# Shaping a nanobody against a Vibrio quintilis toxin

The starting design is a 124-residue nanobody that sits against a mostly helical face of a Vibrio quintilis toxin, using all three of its CDR loops.

Target: MYMMKLLLAPVAQSDLKHIWQFGVDNWGVTKSNQYIDAIKSAFLTLMKQPSIGLERPGLLQDLRSHSVKSHTIFYRVLTDRVEIIRILHNRQDPGLHL

Starting design: QVQLVESGGGLVQAGDSLRLACAASGITFSLYTMGWFRQAPGKEREYIARISYRGGRTYYADSVKGRYTISRDNAKNTAYLQMNSLKPEDTANYYCAAALIDTGDEDPDVYVYWGQGTQVTVSS

Predicted structure:
């Protein structure tokens, strides 16, 4: 497998929007875009190496997590794609948001 | 649900201009790089152009450079492809697509959403 496709769940799309908007409101567009770019780079890493994330079966079956900056990407590996489930701030309790 | 809907295709003569539009719904449009691809019968899908989500950087395939201009209007959730000096070899089904990844975005596999396509036919 060379590179898997990416699927972003609707709630994860909302997570990304809120992360971007929070960054804009607190640090401005340039800094927020740089932060989003780091998250997008992590997506690319997961598309190439989907098994690198920590397995999280205590939260959900087949769930993995991967840290980037102050956030954690929660995802699962499907047959032909990586599905991004949530992108939560490290201070959030993932059990309350999954 | 995410939808990308292309419009503006049709039959034109060589030398004419045409403007394609790609209306997006169900995504936060300002966070996506938008791209255009085309596919002629019997050929592989060809990368044409893309415009970064940060609203300024545009890139073009050599085959269309200088003749096509990609743009976006984030307030209308729409990307555009202005095609000038059209040639019969530009005849193809044109697809818009959206990507979260800015690296390798000439590769169709990095685009997460695709439109259904709009046909452009250029007669001699």
């Amino acid at each position: 497998m060379y590179m898997m496709k990416l699927l972003l769940a609707p709630v994860a799309q909302s997570d990304l929007k809120h992360i971007w908007q929070f960054g804009v409101d607190n640090w401005g567009v340039t800094k927020s875009n740089q932060y989003i770019d780091a998250i997008k780079s992590a997506f690319l890493t997961l598309m190439k190496q989907p098994s690198i994330g920590l397995e999280r079966p205590g939260l959900l079956q087949d769930l993995r997590s991967h840290s980037v900056k102050s956030h954690t990407i929660f995802y699962r590996v499907l047959t032909d794609r990586v599905e991004i489930i949530r992108i939560l701030h490290n201070r959030q309790d993932p059990g309350l948001h999954l | 649900q995410v939808q990308l809907v292309e419009s503006g295709g049709g039959l034109v003569q060589a030398g004419d201009s045409l403007r394609l539009a790609c209306a997006a719904s169900g995504i936060t449009f300002s966070l996506y790089t938008m791209g255009w691809f085309r596919q002629a019968p019997g050929k592989e899908r060809e990368y044409i152009a893309r415009i970064s989500y940060r609203g300024g950087r545009t890139y073009y395939a050599d085959s269309v450079k200088g003749r096509y201009t990609i743009s976006r209007d984030n307030a209308k959730n729409t990307a555009y492809l202005q095609m000038n000096s059209l040639k019969p070899e530009d005849t193809a089904n044109y697809y818009c697509a959206a990507a979260l990844i800015d690296t390798g975005d000439e590769d169709p596999d990095v685009y997460v959403y695709w439109g259904q396509g709009t046909q452009v036919t250029v007669s001699s």

Numbering is sequential along each chain rather than by an antibody scheme. Structures and outcomes here are computed, not measured, so real binding may differ.

In CDR1, L31 rests against target W20. In CDR2, Y53 hydrogen-bonds to target D37, and R54 forms a salt bridge with it. In CDR3, L100 and I101 cover a patch including target L8, L16, F43 and L44. Substitutions are always in the nanobody, and each step is compared with the current lead, the best design so far.

## Step 1: L31->F

Q: What does L31->F do in CDR1?

A: It is predicted to improve binding and becomes the current lead. Leucine lay against target W20; phenylalanine also reaches target L16, K17 and I36, keeping the backbone hydrogen bond to target K40. The broader ring probably fills this largely nonpolar site better.

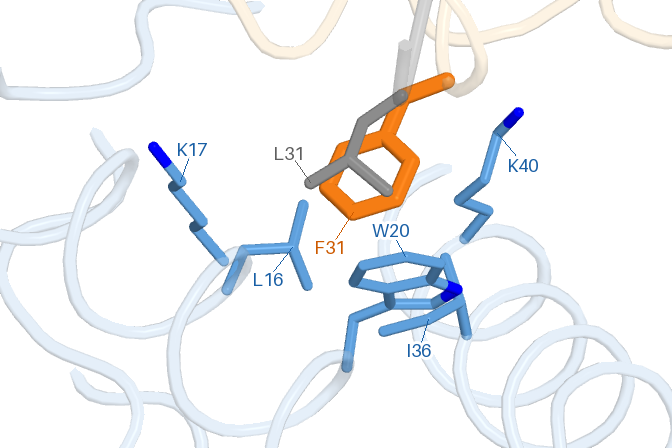
L31->F beside target L16, K17, W20, I36 and K40, with the old side chain gray, the new one orange and target residues blue. Throughout, dashed lines are the polar contacts of just the one model drawn; only those that persist from model to model count as bonds in the text.

## Step 2: T28->R and F31->Y

Q: How do T28->R and F31->Y fare together?

A: They are predicted to impair binding severely, leaving no reliable pose. T28 only grazed target K17, which arginine might repel, while tyrosine brings a hydroxyl into F31's nonpolar site. Either could be responsible.

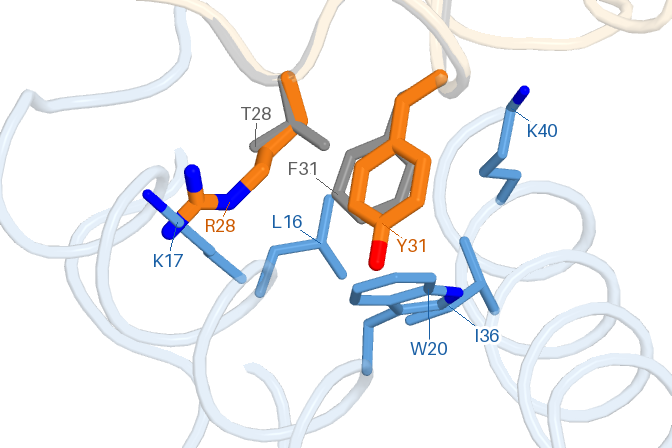
F31->Y and T28->R laid onto the earlier pose, near target L16, K17, W20, I36 and K40.

## Step 3: Y32->R

Q: What follows from Y32->R, also in CDR1?

A: Predicted binding is greatly impaired, and the nanobody's placement becomes uncertain. Y32 only brushed target L8 and Q13, so lost contacts explain little. A positive charge may sit poorly near that leucine.

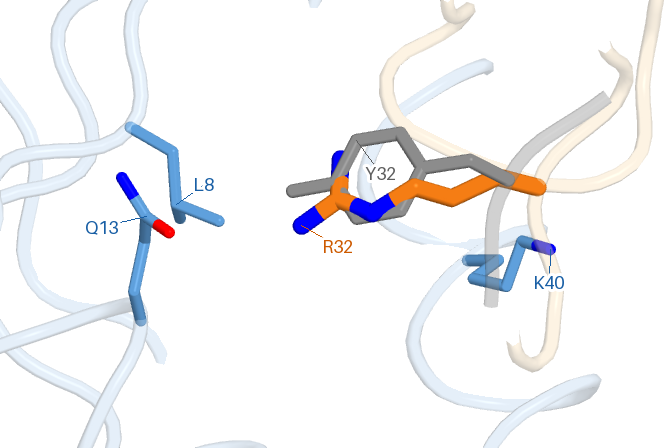
Y32->R laid onto the earlier pose, near target L8, Q13 and K40.

## Step 4: F31->Q

Q: What happens with the polar substitution F31->Q?

A: It is predicted to impair binding heavily. The nanobody adopts a different pose, with residue 31 meeting target Q61 instead of the site around target W20. This suggests that the nonpolar ring anchors the lead's pose.

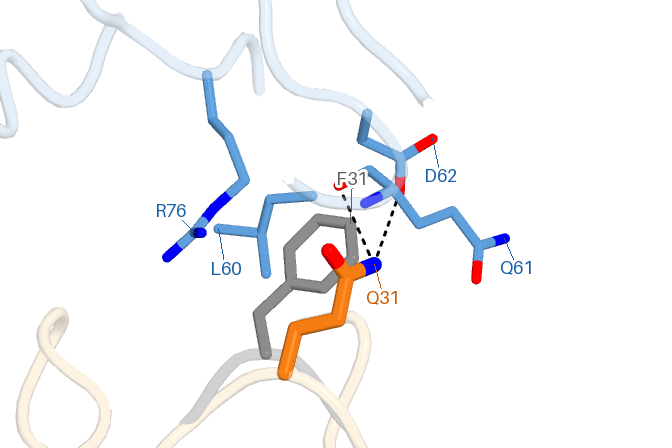
F31->Q with the old binder laid onto the new pose, near target L60, Q61, D62 and R76.

## Step 5: Y32->F and R54->S

Q: What comes of combining Y32->F with R54->S?

A: The pair is predicted to impair binding sharply. Neither new residue holds a consistent contact, and R54's salt bridge to target D37 and hydrogen bond to the target N33 backbone disappear. That loss is a plausible cause, though Y32->F may contribute.

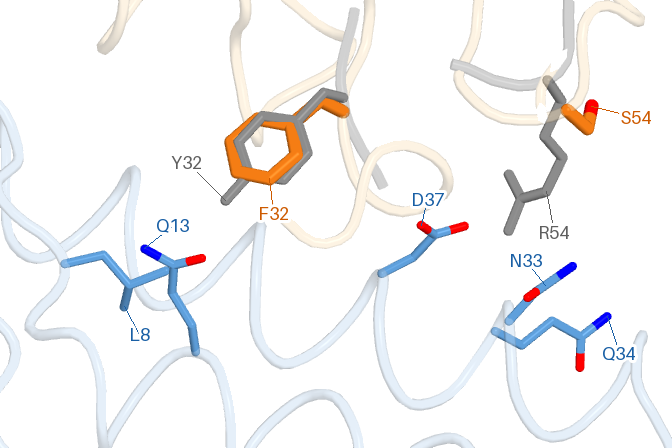
R54->S and Y32->F near target L8, Q13, N33 and D37.

## Step 6: F31->L and I101->A

Q: How does the lead respond to F31->L with I101->A?

A: A large impairment of binding is predicted, with no dependable pose. I101 touched target K40, F43, L44 and M47, a spread that alanine is too small to cover. The variant differs from the starting design only at 101, which implicates that substitution.

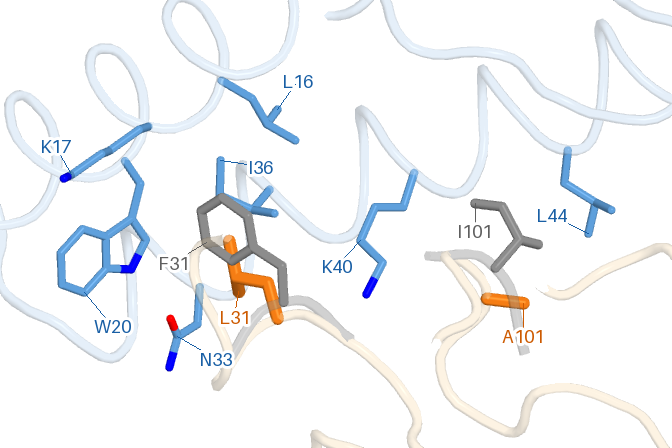
F31->L and I101->A laid onto the earlier pose, near target L16, W20, I36, K40 and L44.

## Step 7: R54->N and T103->M

Q: What do R54->N in CDR2 and T103->M in CDR3 bring?

A: They are predicted to impair binding badly, and no clear pose emerges. Neutral asparagine cannot keep the salt bridge to target D37, and methionine adds bulk where T103 met target M3. Their effects cannot be separated.

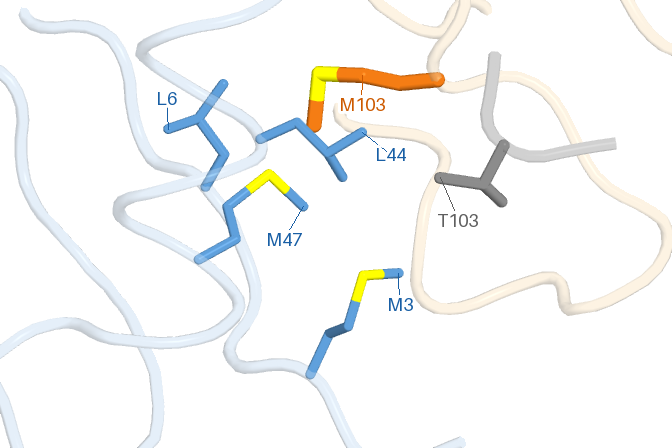
T103->M laid onto the earlier pose, near target M3, L6, L44 and M47.

## Step 8: T28->Y

Q: Does T28->Y alter the picture?

A: Predicted binding is about unchanged, so the lead keeps T28. Tyrosine lies against target Q13 and K17, where threonine skimmed only the latter, but R54 loses its hydrogen bond to target N33. Gains and losses may cancel.

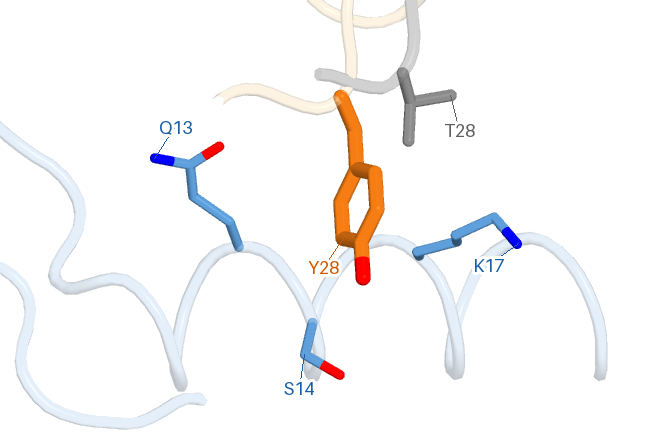
T28->Y beside target Q13, S14 and K17.

## Step 9: F31->Y and Y53->M

Q: What is the effect of F31->Y with Y53->M?

A: Binding is predicted to be strongly impaired, and the pose is unresolved. Methionine cannot reproduce Y53's hydrogen bond to target D37. Tyrosine at 31 also featured in step 2, casting suspicion on its hydroxyl, but neither step tests it alone.

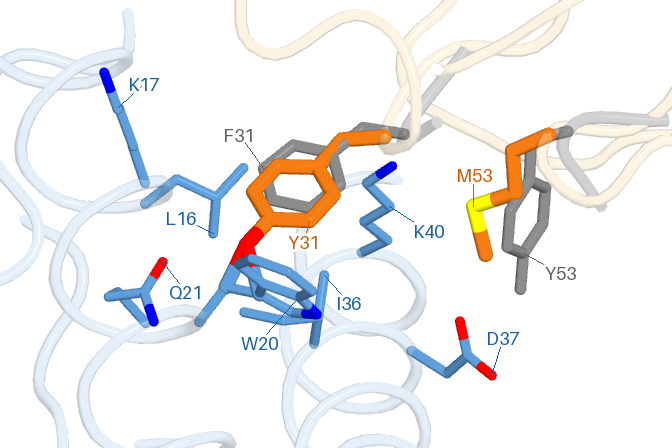
F31->Y and Y53->M near target L16, W20, I36, D37 and K40.

## Step 10: L100->F

Q: How does L100->F play out in CDR3?

A: It is predicted to impair binding markedly. Phenylalanine keeps leucine's contacts with target L6, K40 and F43 and adds target L8 and L16, while R54 loses its hydrogen bond to target N33. These contacts do not explain so large a drop; the ring may strain the fit.

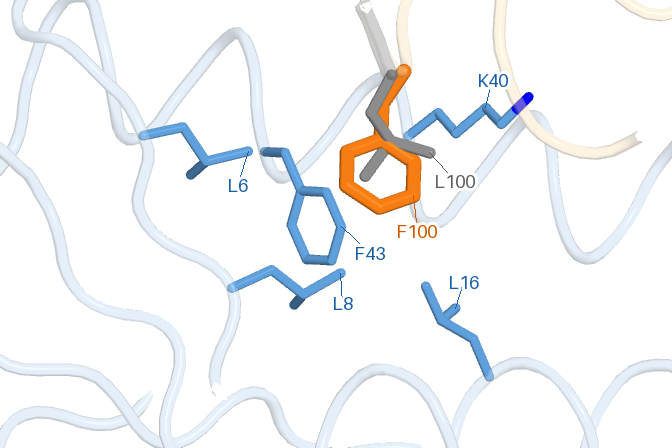
L100->F among target L6, L8, L16, K40 and F43.

## Step 11: R54->D

Q: What does the charge reversal R54->D do?

A: On its own, it is predicted to impair binding drastically, with no trustworthy pose. Arginine paired with target D37, which aspartate would be expected to repel. Along with steps 5 and 7, this points to a need for positive charge here.

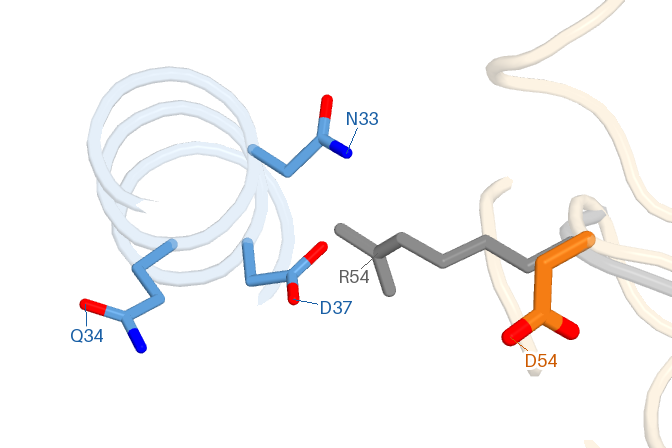
R54->D laid onto the earlier pose, near target N33, Q34 and D37.

## Step 12: T28->Y and Y53->S

Q: Where do T28->Y and Y53->S take the design?

A: Together they are predicted to improve binding, and both enter the current lead. Y28 again meets target Q13 and K17. S53 hydrogen-bonds to target K40, replacing tyrosine's bond to target D37, while L100 loses hold of that lysine and gains target L8. Since T28->Y alone was neutral, the small, polar serine probably makes the difference.

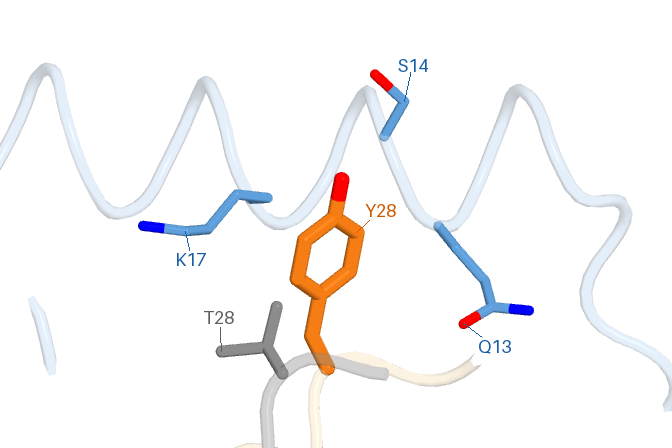
T28->Y beside target Q13, S14 and K17.

## Step 13: A99->N and D107->N

Q: What about A99->N and D107->N in CDR3?

A: An improvement in binding is predicted, and both are carried forward. Neither position contacts the target consistently, before or after. Elsewhere, L100 and I101 gain contact with target K40, I101 gains target F43, and D102 no longer sits close to the like-charged target D37, though Y32 loses a hydrogen bond to target Q13. The loop may settle differently, but neither substitution can be credited alone.

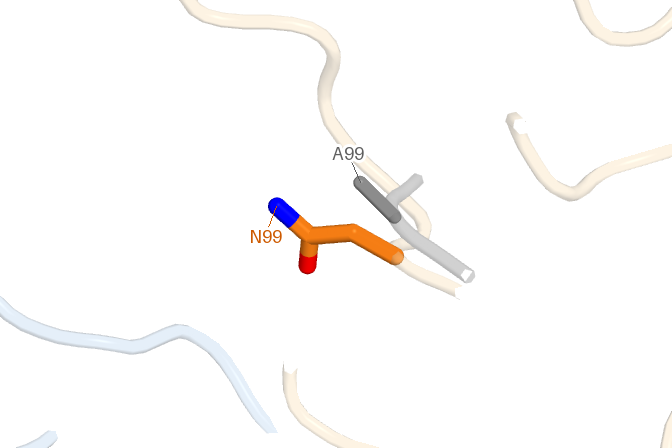
A99->N, with no target residue close enough to be drawn.

## Step 14: R54->L and Y113->H

Q: How do R54->L and Y113->H affect the lead?

A: They are predicted to impair binding steeply, leaving the pose in doubt. Y113 made only glancing contact with target L7 and Q13, whereas leucine at 54 gives up the salt bridge to target D37. The latter seems the likelier cause, though it is not isolated.

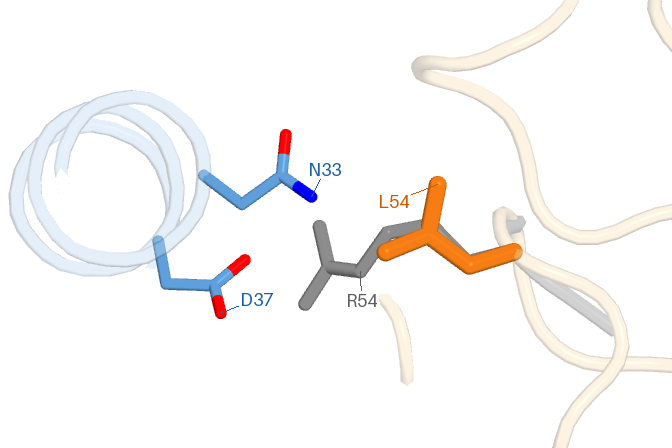
R54->L near target N33 and D37.

## Step 15: Y28->T

Q: What does the reversion Y28->T reveal?

A: Binding is predicted to stay much the same, and Y28 remains in the lead. Threonine gives up the ring's contacts with target Q13 and K17, merely grazing the lysine, while F31, D109 and Y113 gain contacts. As in step 8, either residue appears to serve.

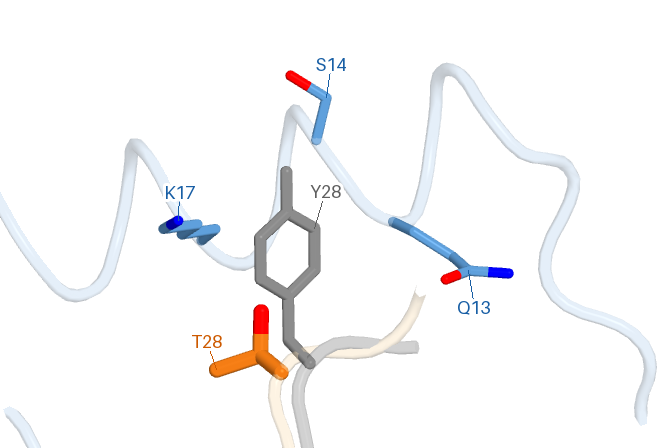
Y28->T beside target Q13, S14 and K17.

## Step 16: G26->I and L100->W

Q: What results from G26->I in CDR1 with L100->W?

A: The prediction is severely impaired binding, without a credible pose. G26 lay lightly against target Q13, and replacing it may restrict the backbone. Tryptophan may crowd leucine's site at target L8, K40 and F43, consistent with step 10, but either substitution could matter.

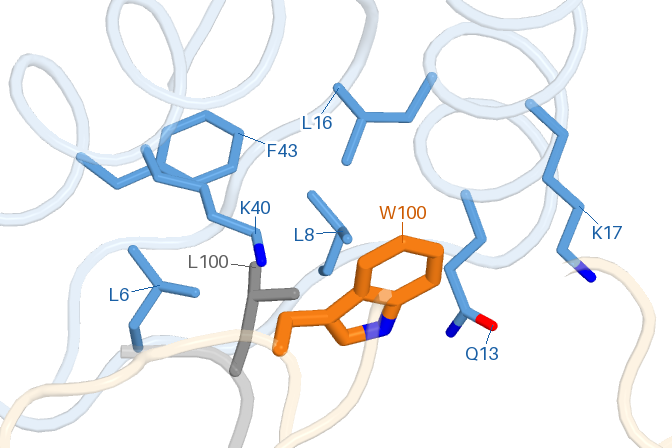
L100->W laid near target L6, L8, L16, K40 and F43.

## What this target wants

The best design comes from step 13 and carries T28->Y, L31->F, Y53->S, A99->N and D107->N. Its interface is modelled with confidence, and it is predicted to bind far better than the starting design.

Final design: QVQLVESGGGLVQAGDSLRLACAASGIYFSFYTMGWFRQAPGKEREYIARISSRGGRTYYADSVKGRYTISRDNAKNTAYLQMNSLKPEDTANYYCAANLIDTGDENPDVYVYWGQGTQVTVSS

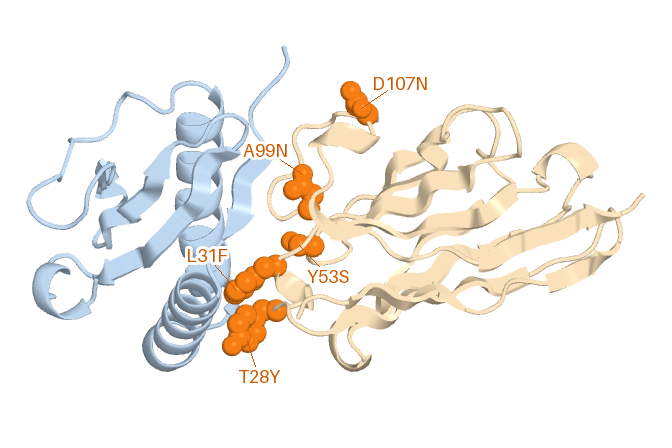
The final complex, with the target pale blue, the nanobody pale orange and side chains that differ from the start as orange spheres.

The predictions favor two nonpolar anchors and a salt bridge. Nanobody F31 sets its ring against target L16, K17 and W20. L100 and I101 supply branched aliphatic side chains to target L8, K40, F43, L44 and M47, with T103 beside target M3. R54 offers a long, positive side chain to target N33 and D37.

Around these, the predictions favor serine at 53 and the asparagine pair at 99 and 107, while 28 accepts threonine or tyrosine. They disfavor glutamine and possibly tyrosine at 31, arginine at 32, aromatic bulk at 100, alanine at 101, and losing or reversing the charge at 54.